# Nanobody mutations against a Rickettsia AsnC/Lrp domain protein

The target is the transcription regulator AsnC/Lrp ligand binding domain-containing protein from Rickettsia.

Target sequence: MKKKENEQIYKTAFQGLSYIVIRFKKIDFDIILPFIKKFINLDKSCVHIYTDSFLVNIAIMIPELREKVIPFLKKTKSPYLKEIQALNH

Starting nanobody, numbered sequentially: QVQLVESGGGSVQAGGSLRLSCVASGDTFSIRLLGWFRQAPGKEREGVAALITSDGSTYYADSVKGRFTVSLDNAKNTVYLQMNSLKPEDTALYYCAAIALSSDPDDPFLPELYWGQGTQVTVSA

Modelled complex:
């Protein structure tokens, strides 16, 4: 119960961050970096999917951040890694 | 849901040209990335060309730069790969791929990956 409620809060937060990325095509990477690092280290929780989705949305929508997020997509073992790497040529 | 259907593959002699087509159907408005990937026998699938739908920017593998062109016809929901100056090393099964955003209100903005069945390109010396 408490673990599932915490996961819903993290899901909602990453969905909101993804909305900002998609709508505004900008985000301050230095501000979000500690957030990304925290949740990547929880890589066996259900939050992992939403962290990966947020990173993928950054990689697609914000070209100047693409190289910065690719190492994190490798760490999440993102199912989209090869498709995102095609953009980094 | 998105469906992708490739066409235009075939056999051609080195130096020749082919144009691949990929028709997208379903929730096509949700597509953010369209790309071409290829897999030669005994090799891993690799990216060839990609297009970002929000700004039309295009990206190419170094091995195809200057020879291949990706383009999108929004009216037909069709992405093309124009392949010129073909070489035997371009021989592969070519796939169209799309990354779209989920429209599920419980899971908005989750990326979803779709693949076509592939179309064979064979380039003989």
């Amino acid at each position: 119960m408490k673990k599932k409620e915490n996961e819903q809060i993290y899901k909602t937060a990453f969905q909101g961050l993804s909305y900002i990325v998609i709508r505004f095509k900008k985000i301050d990477f230095d501000i979000i970096l500690p957030f990304i690092k925290k949740f990547i280290n929880l890589d066996k929780s259900c939050v992992h999917i939403y962290t990966d989705s947020f990173l993928v949305n950054i990689a697609i929508m914000i070209p100047e951040l693409r190289e910065k997020v690719i190492p994190f997509l490798k760490k999440t073992k993102s199912p989209y890694l090869k498709e995102i790497q095609a953009l980094n040529h | 849901q998105v469906q992708l259907v490739e066409s235009g593959g075939g056999s051609v002699q080195a130096g020749g040209s082919l144009r691949l087509s990929c028709v997208a159907s379903g929730d096509t408005f949700s597509i953010r990335l369209l790309g071409w990937f290829r897999q030669a026998p005994g090799k891993e699938r690799e990216g060839v060309a990609a297009l970002i739908t929000s700004d039309g920017s295009t990206y190419y593998a170094d091995s195809v730069k200057g020879r291949f062109t990706v383009s999108l016809d929004n009216a037909k929901n069709t992405v093309y790969l124009q392949m010129n100056s073909l070489k035997p090393e371009d021989t592969a099964l070519y796939y169209c791929a799309a990354i779209a955003l989920s429209s599920d209100p419980d899971d908005p903005f989750l990326p979803e990956l779709y693949w076509g069945q592939g179309t064979q390109v064979t380039v003989s010396a």

All structures here are computed rather than measured, so every effect on binding is a prediction.

## I52M and D106E

In silico, I52M with D106E should lower affinity relative to the starting design, which is retained. Binder I52 in CDR2 lies against target L87, and the backbone of binder D106 in CDR3 hydrogen-bonds to target K11 and Q15. The mutant has no reliable pose, so the loss cannot be traced to either site.

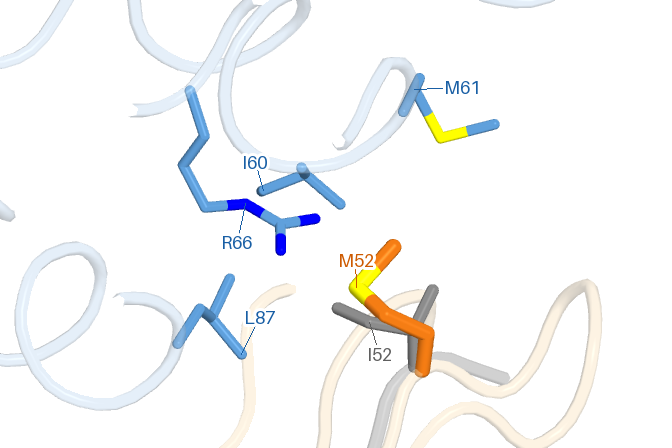
I52M is overlaid on the earlier pose, with the old side chain gray, the new one orange and target I60, M61, R66 and L87 blue. In every panel, a dashed line is a polar contact in that particular model; the discussion ignores those that don't recur across predictions.

## F109I

Predicted binding goes up with F109I, which is carried forward. In CDR3, the phenylalanine contacts target S18, Y19 and I22; isoleucine trades target Y19 for Q15 and keeps the backbone hydrogen bond to target N57. Elsewhere, binder I99 replaces W115 against target E83, and binder P108 loses its packing with target Q15. An aromatic ring seems unnecessary here.

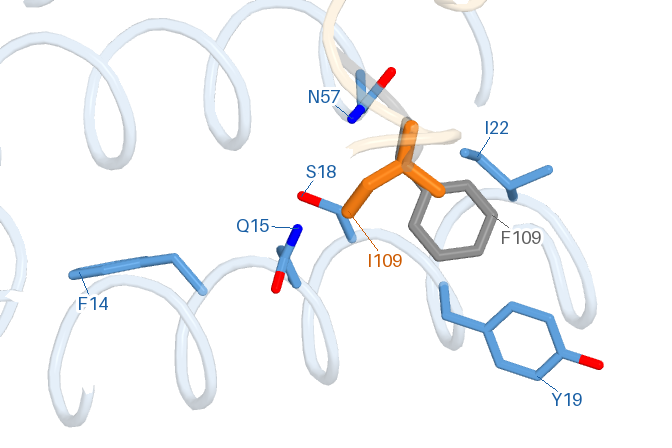
F109I is shown with target Q15, S18, Y19, I22 and N57.

## D55S and P111V

Carrying D55S and P111V, the modelled complex appears far less stable than with the best design so far, and the pair is dropped. Binder D55 in CDR2 makes no lasting contact, whereas P111 in CDR3 sits against target S53, V56 and Y80 and hydrogen-bonds to the last through its backbone. The mutant cannot be placed confidently, leaving the cause unresolved.

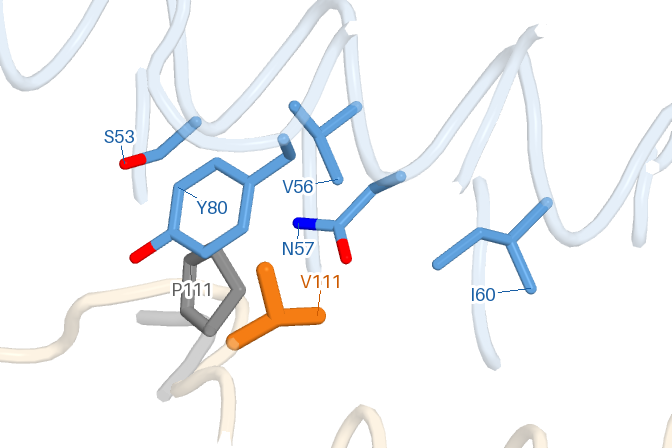
P111V is overlaid on the earlier pose beside target S53, V56 and Y80.

## L33A and L113A

Modelling indicates that L33A with L113A greatly weakens the interface, so neither is kept. Binder L33 in CDR1 touches target L87, and L113 in CDR3 rests on target Y80 and E83. Shortening both leucines plausibly removes useful packing, although there is no dependable mutant pose to confirm this.

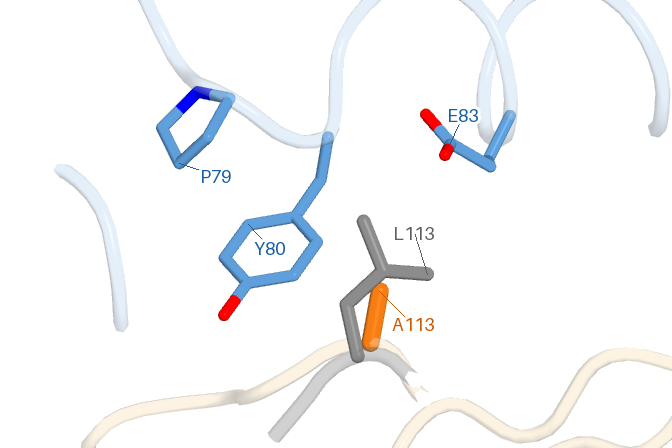
L113A is shown with target P79, Y80 and E83.

## R32V and E112F

The mutant with R32V and E112F is predicted to bind far less tightly than the best design so far and is set aside. Binder R32 in CDR1 hydrogen-bonds to target N57 and lies against target I60, while E112 in CDR3 only grazes target Y80. Valine lacks the reach and polar tip of arginine, which may matter, but the pose is uncertain and the mutations cannot be separated.

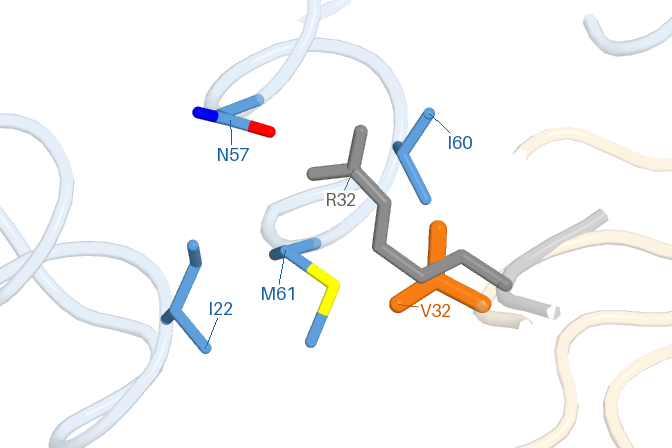
R32V is shown with target I22, N57, I60 and M61.

## L33F and P111V

In silico, L33F with P111V should raise affinity, and both are adopted. Binder F33 keeps the contact with target L87 and extends to target E83. Binder V111 preserves the proline's contacts and adds a backbone hydrogen bond to target S53, probably through the amide hydrogen that proline lacks. Binder I52 and L110 also gain packing with target I60 and I49, respectively.

P111V fares very differently alongside D55S, so the accompanying mutation appears to matter, and neither change earns sole credit here.

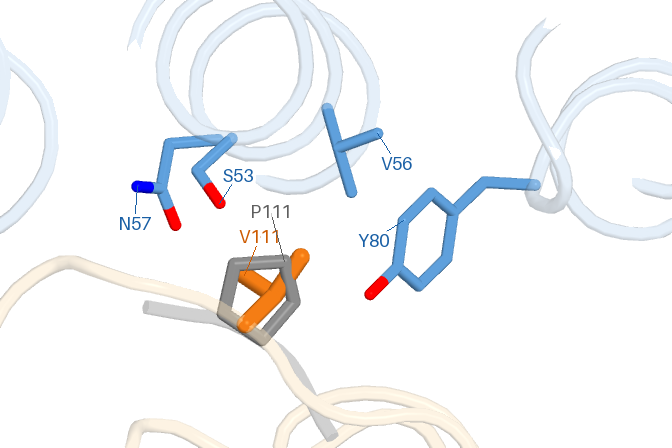
P111V is shown with target S53, V56, N57 and Y80.

## L113N

With L113N, predicted binding rises, and the mutation joins the best design so far. Leucine offers only packing against target Y80 and E83. Asparagine still touches target Y80 but hydrogen-bonds to target E83 and the backbone of target P79, while binder framework residue W115 returns to target E83. A compact amide seems to satisfy polar groups that leucine can only cover.

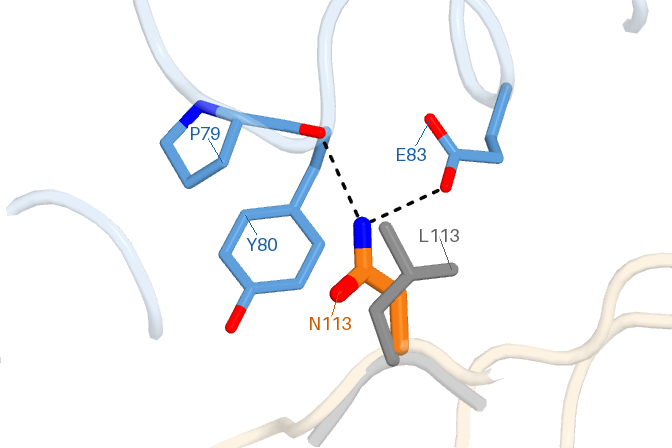
L113N is shown with target P79, Y80 and E83.

## I52F and I99A

With I52F and I99A, the computed complex looks much less stable, and both isoleucines stay. Binder I52 contacts target I60 and L87, and I99 in CDR3 spans target V56, I60, Y80 and E83. Crowding at the first site or a cavity at the second could disrupt this largely hydrophobic patch, but no trustworthy pose distinguishes the two.

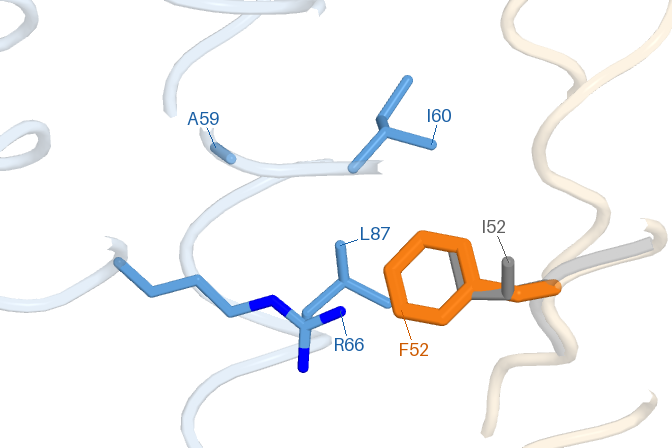
I52F is overlaid on the earlier pose beside target A59, I60, R66 and L87.

## P108S and I109G

The model suggests that P108S with I109G strengthens the interface, and both are carried forward. Binder P108 only brushes target Q15, whereas serine forms a backbone hydrogen bond to it. Binder G109 gives up packing with target Q15 and S18 but keeps its backbone bond to target N57. Binder Y59 gains packing with target R66, and binder D107 loses its salt bridge to target K11.

A more flexible CDR3 may position its backbone well enough to outweigh the lost contacts.

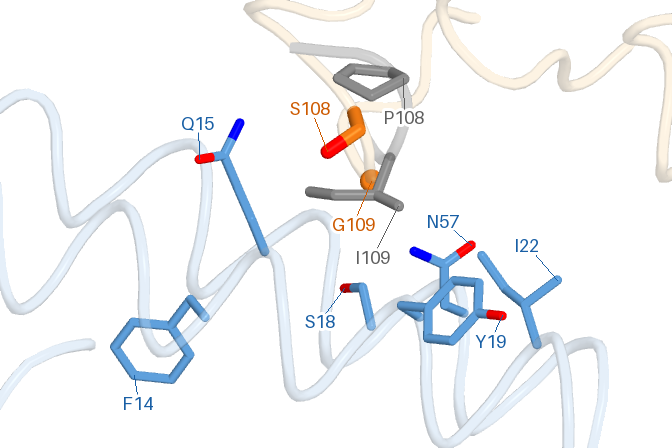
P108S and I109G are shown with target Q15, S18, I22 and N57.

## Y59L and N113P

The mutant bearing Y59L and N113P is expected to bind far less tightly than the best design so far and is discarded. Binder Y59 in CDR2 hydrogen-bonds to target R66 and lies against it and target L87, while binder N113 bonds to target P79 and E83. Neither new side chain can form hydrogen bonds, a possible explanation that the uncertain pose leaves unconfirmed.

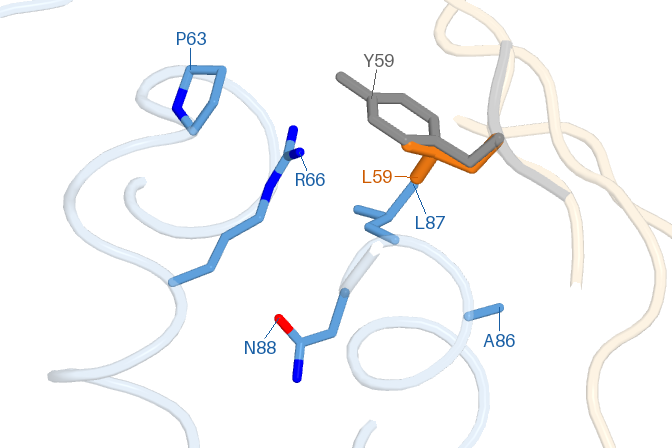
Y59L is overlaid on the earlier pose beside target P63, R66 and L87.

## D106T and D107N

In silico, D106T with D107N should leave affinity about the same, and the aspartates remain. Binder T106 exchanges a backbone hydrogen bond to target Q15 for glancing contacts, while binder N107 preserves the hydrogen bond to target Y50. Negative charge seems dispensable in this part of CDR3, consistent with the salt bridge to target K11 already being absent.

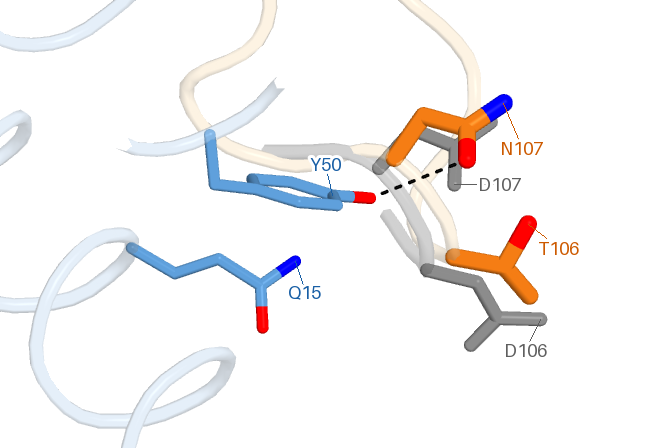
D106T and D107N are shown with target Q15 and Y50.

## V111H

Predicted binding goes down with V111H, so valine is kept. Histidine hydrogen-bonds to target S53 and N57, but the backbone bond to target S53 disappears and binder I99 loses contact with target V56. The larger, polar ring may disturb a snug fit by more than its new bonds repay.

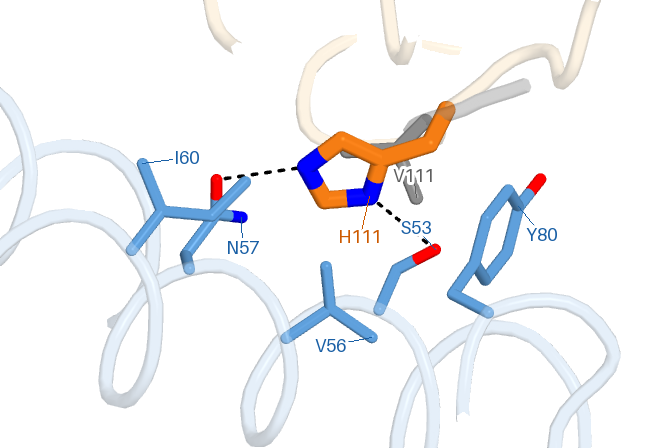
V111H is shown with target S53, V56, N57 and Y80.

## N113Y

Carrying N113Y, the modelled complex appears far less stable, and asparagine stays. Tyrosine contacts target Y80 and still hydrogen-bonds to target E83, but loses the bond to the backbone of target P79. Binder W115 and Y59 also lose packing with target E83 and R66, respectively. The ring is probably too bulky to reproduce the amide's geometry.

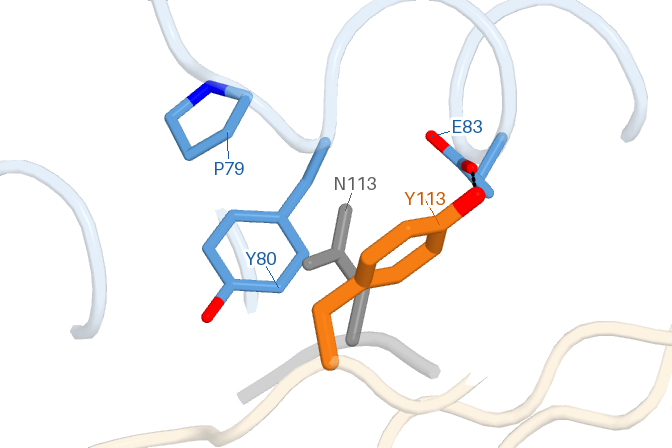
N113Y is shown with target P79, Y80 and E83.

## V111Y

According to the model, V111Y sharply weakens the interface, and it is not adopted. Tyrosine reaches target I60 and hydrogen-bonds to target N57, but the backbone bond to target S53 is lost. So are the bond from binder G109 to target N57 and the packing of binder R32 and Y59 with target I60 and R66, respectively. As with histidine, a ring here seems to displace neighbouring interactions.

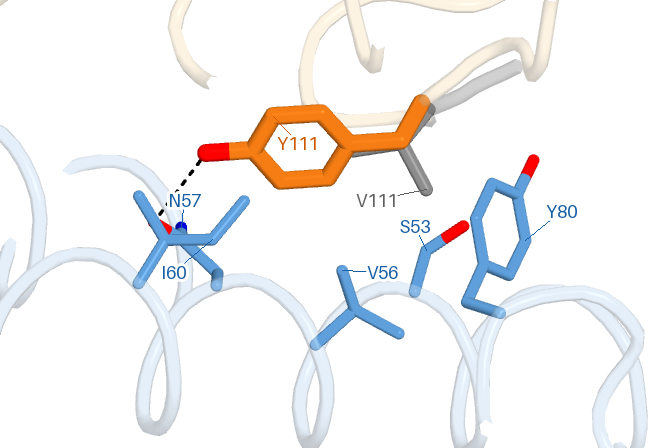
V111Y is shown with target S53, V56, N57, I60 and Y80.

## D106G and D107E

The mutant with D106G and D107E is predicted to bind about as tightly as the best design so far, which stands. The backbone hydrogen bond of binder residue 106 moves from target Q15 to Y50, while binder E107 loses the aspartate's bond to target Y50 and only skims the surface. These changes may offset each other, or both positions may contribute little.

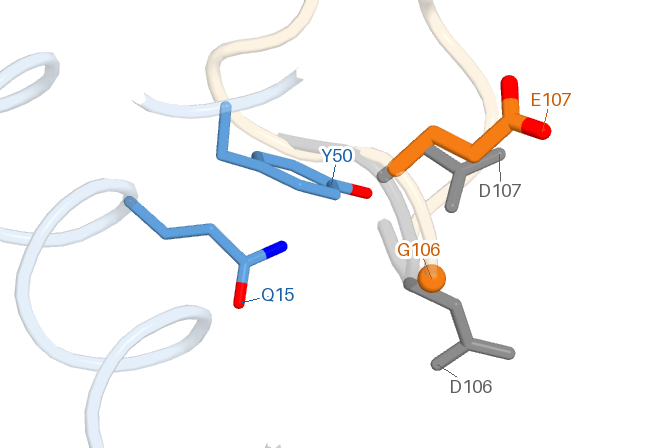
D106G and D107E are shown with target Q15 and Y50.

## F33L and G109D

In silico, F33L with G109D should lower affinity greatly, and both are rejected. The mutant has no reliable pose. Binder F33 contacts target E83 and L87, and the backbone of binder G109 bonds to target N57. Earlier designs accommodate L33, which casts suspicion on the new charge at 109, but that mutation is not tested alone.

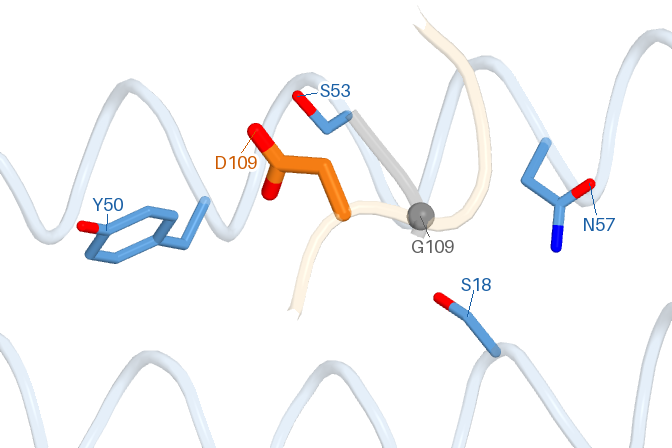
G109D is shown with target S18, Y50, S53 and N57.

## L33F, P108S, F109G, P111V and L113N together

The best design overall carries these mutations. It has a confidently modelled interface and is predicted to bind far better than the starting nanobody.

Final sequence: QVQLVESGGGSVQAGGSLRLSCVASGDTFSIRFLGWFRQAPGKEREGVAALITSDGSTYYADSVKGRFTVSLDNAKNTVYLQMNSLKPEDTALYYCAAIALSSDPDDSGLVENYWGQGTQVTVSA

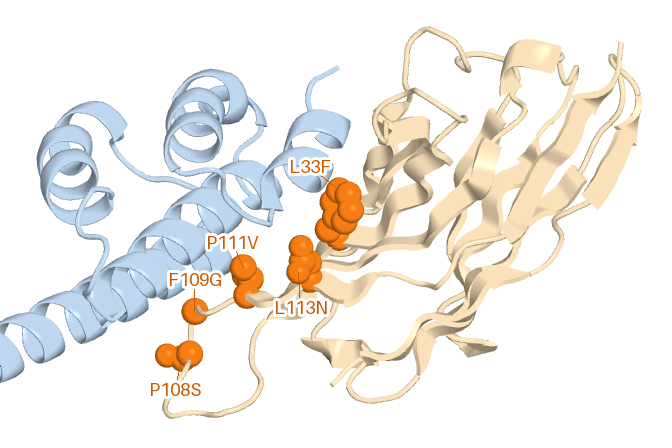
The final complex is shown with the target pale blue, the binder pale orange and the side chains that differ from the start as orange spheres.

The predictions favor a CDR3 whose backbone hydrogen-bonds to the target's helices, at Q15, S53, N57 and Y80. Small residues at binder positions 108 and 109 and a compact, nonpolar valine at 111 suit this arrangement. At binder position 113, they favor a short amide that bridges target P79 and E83.

Around this loop, the favored design keeps hydrophobic side chains at binder positions 33, 52 and 99 against the patch formed by target V56, I60, Y80 and L87. It also keeps binder R32 on target I60 and binder Y59 on target R66, although evidence for all these positions comes from paired mutations. The salt bridge from binder framework E44 to target K82 persists but is untested.

Binder positions 106 and 107 tolerate substitution. The predictions argue against rings at 111, tyrosine at 113 and, less certainly, a negative charge at 109 or trimming the packing residues to alanine.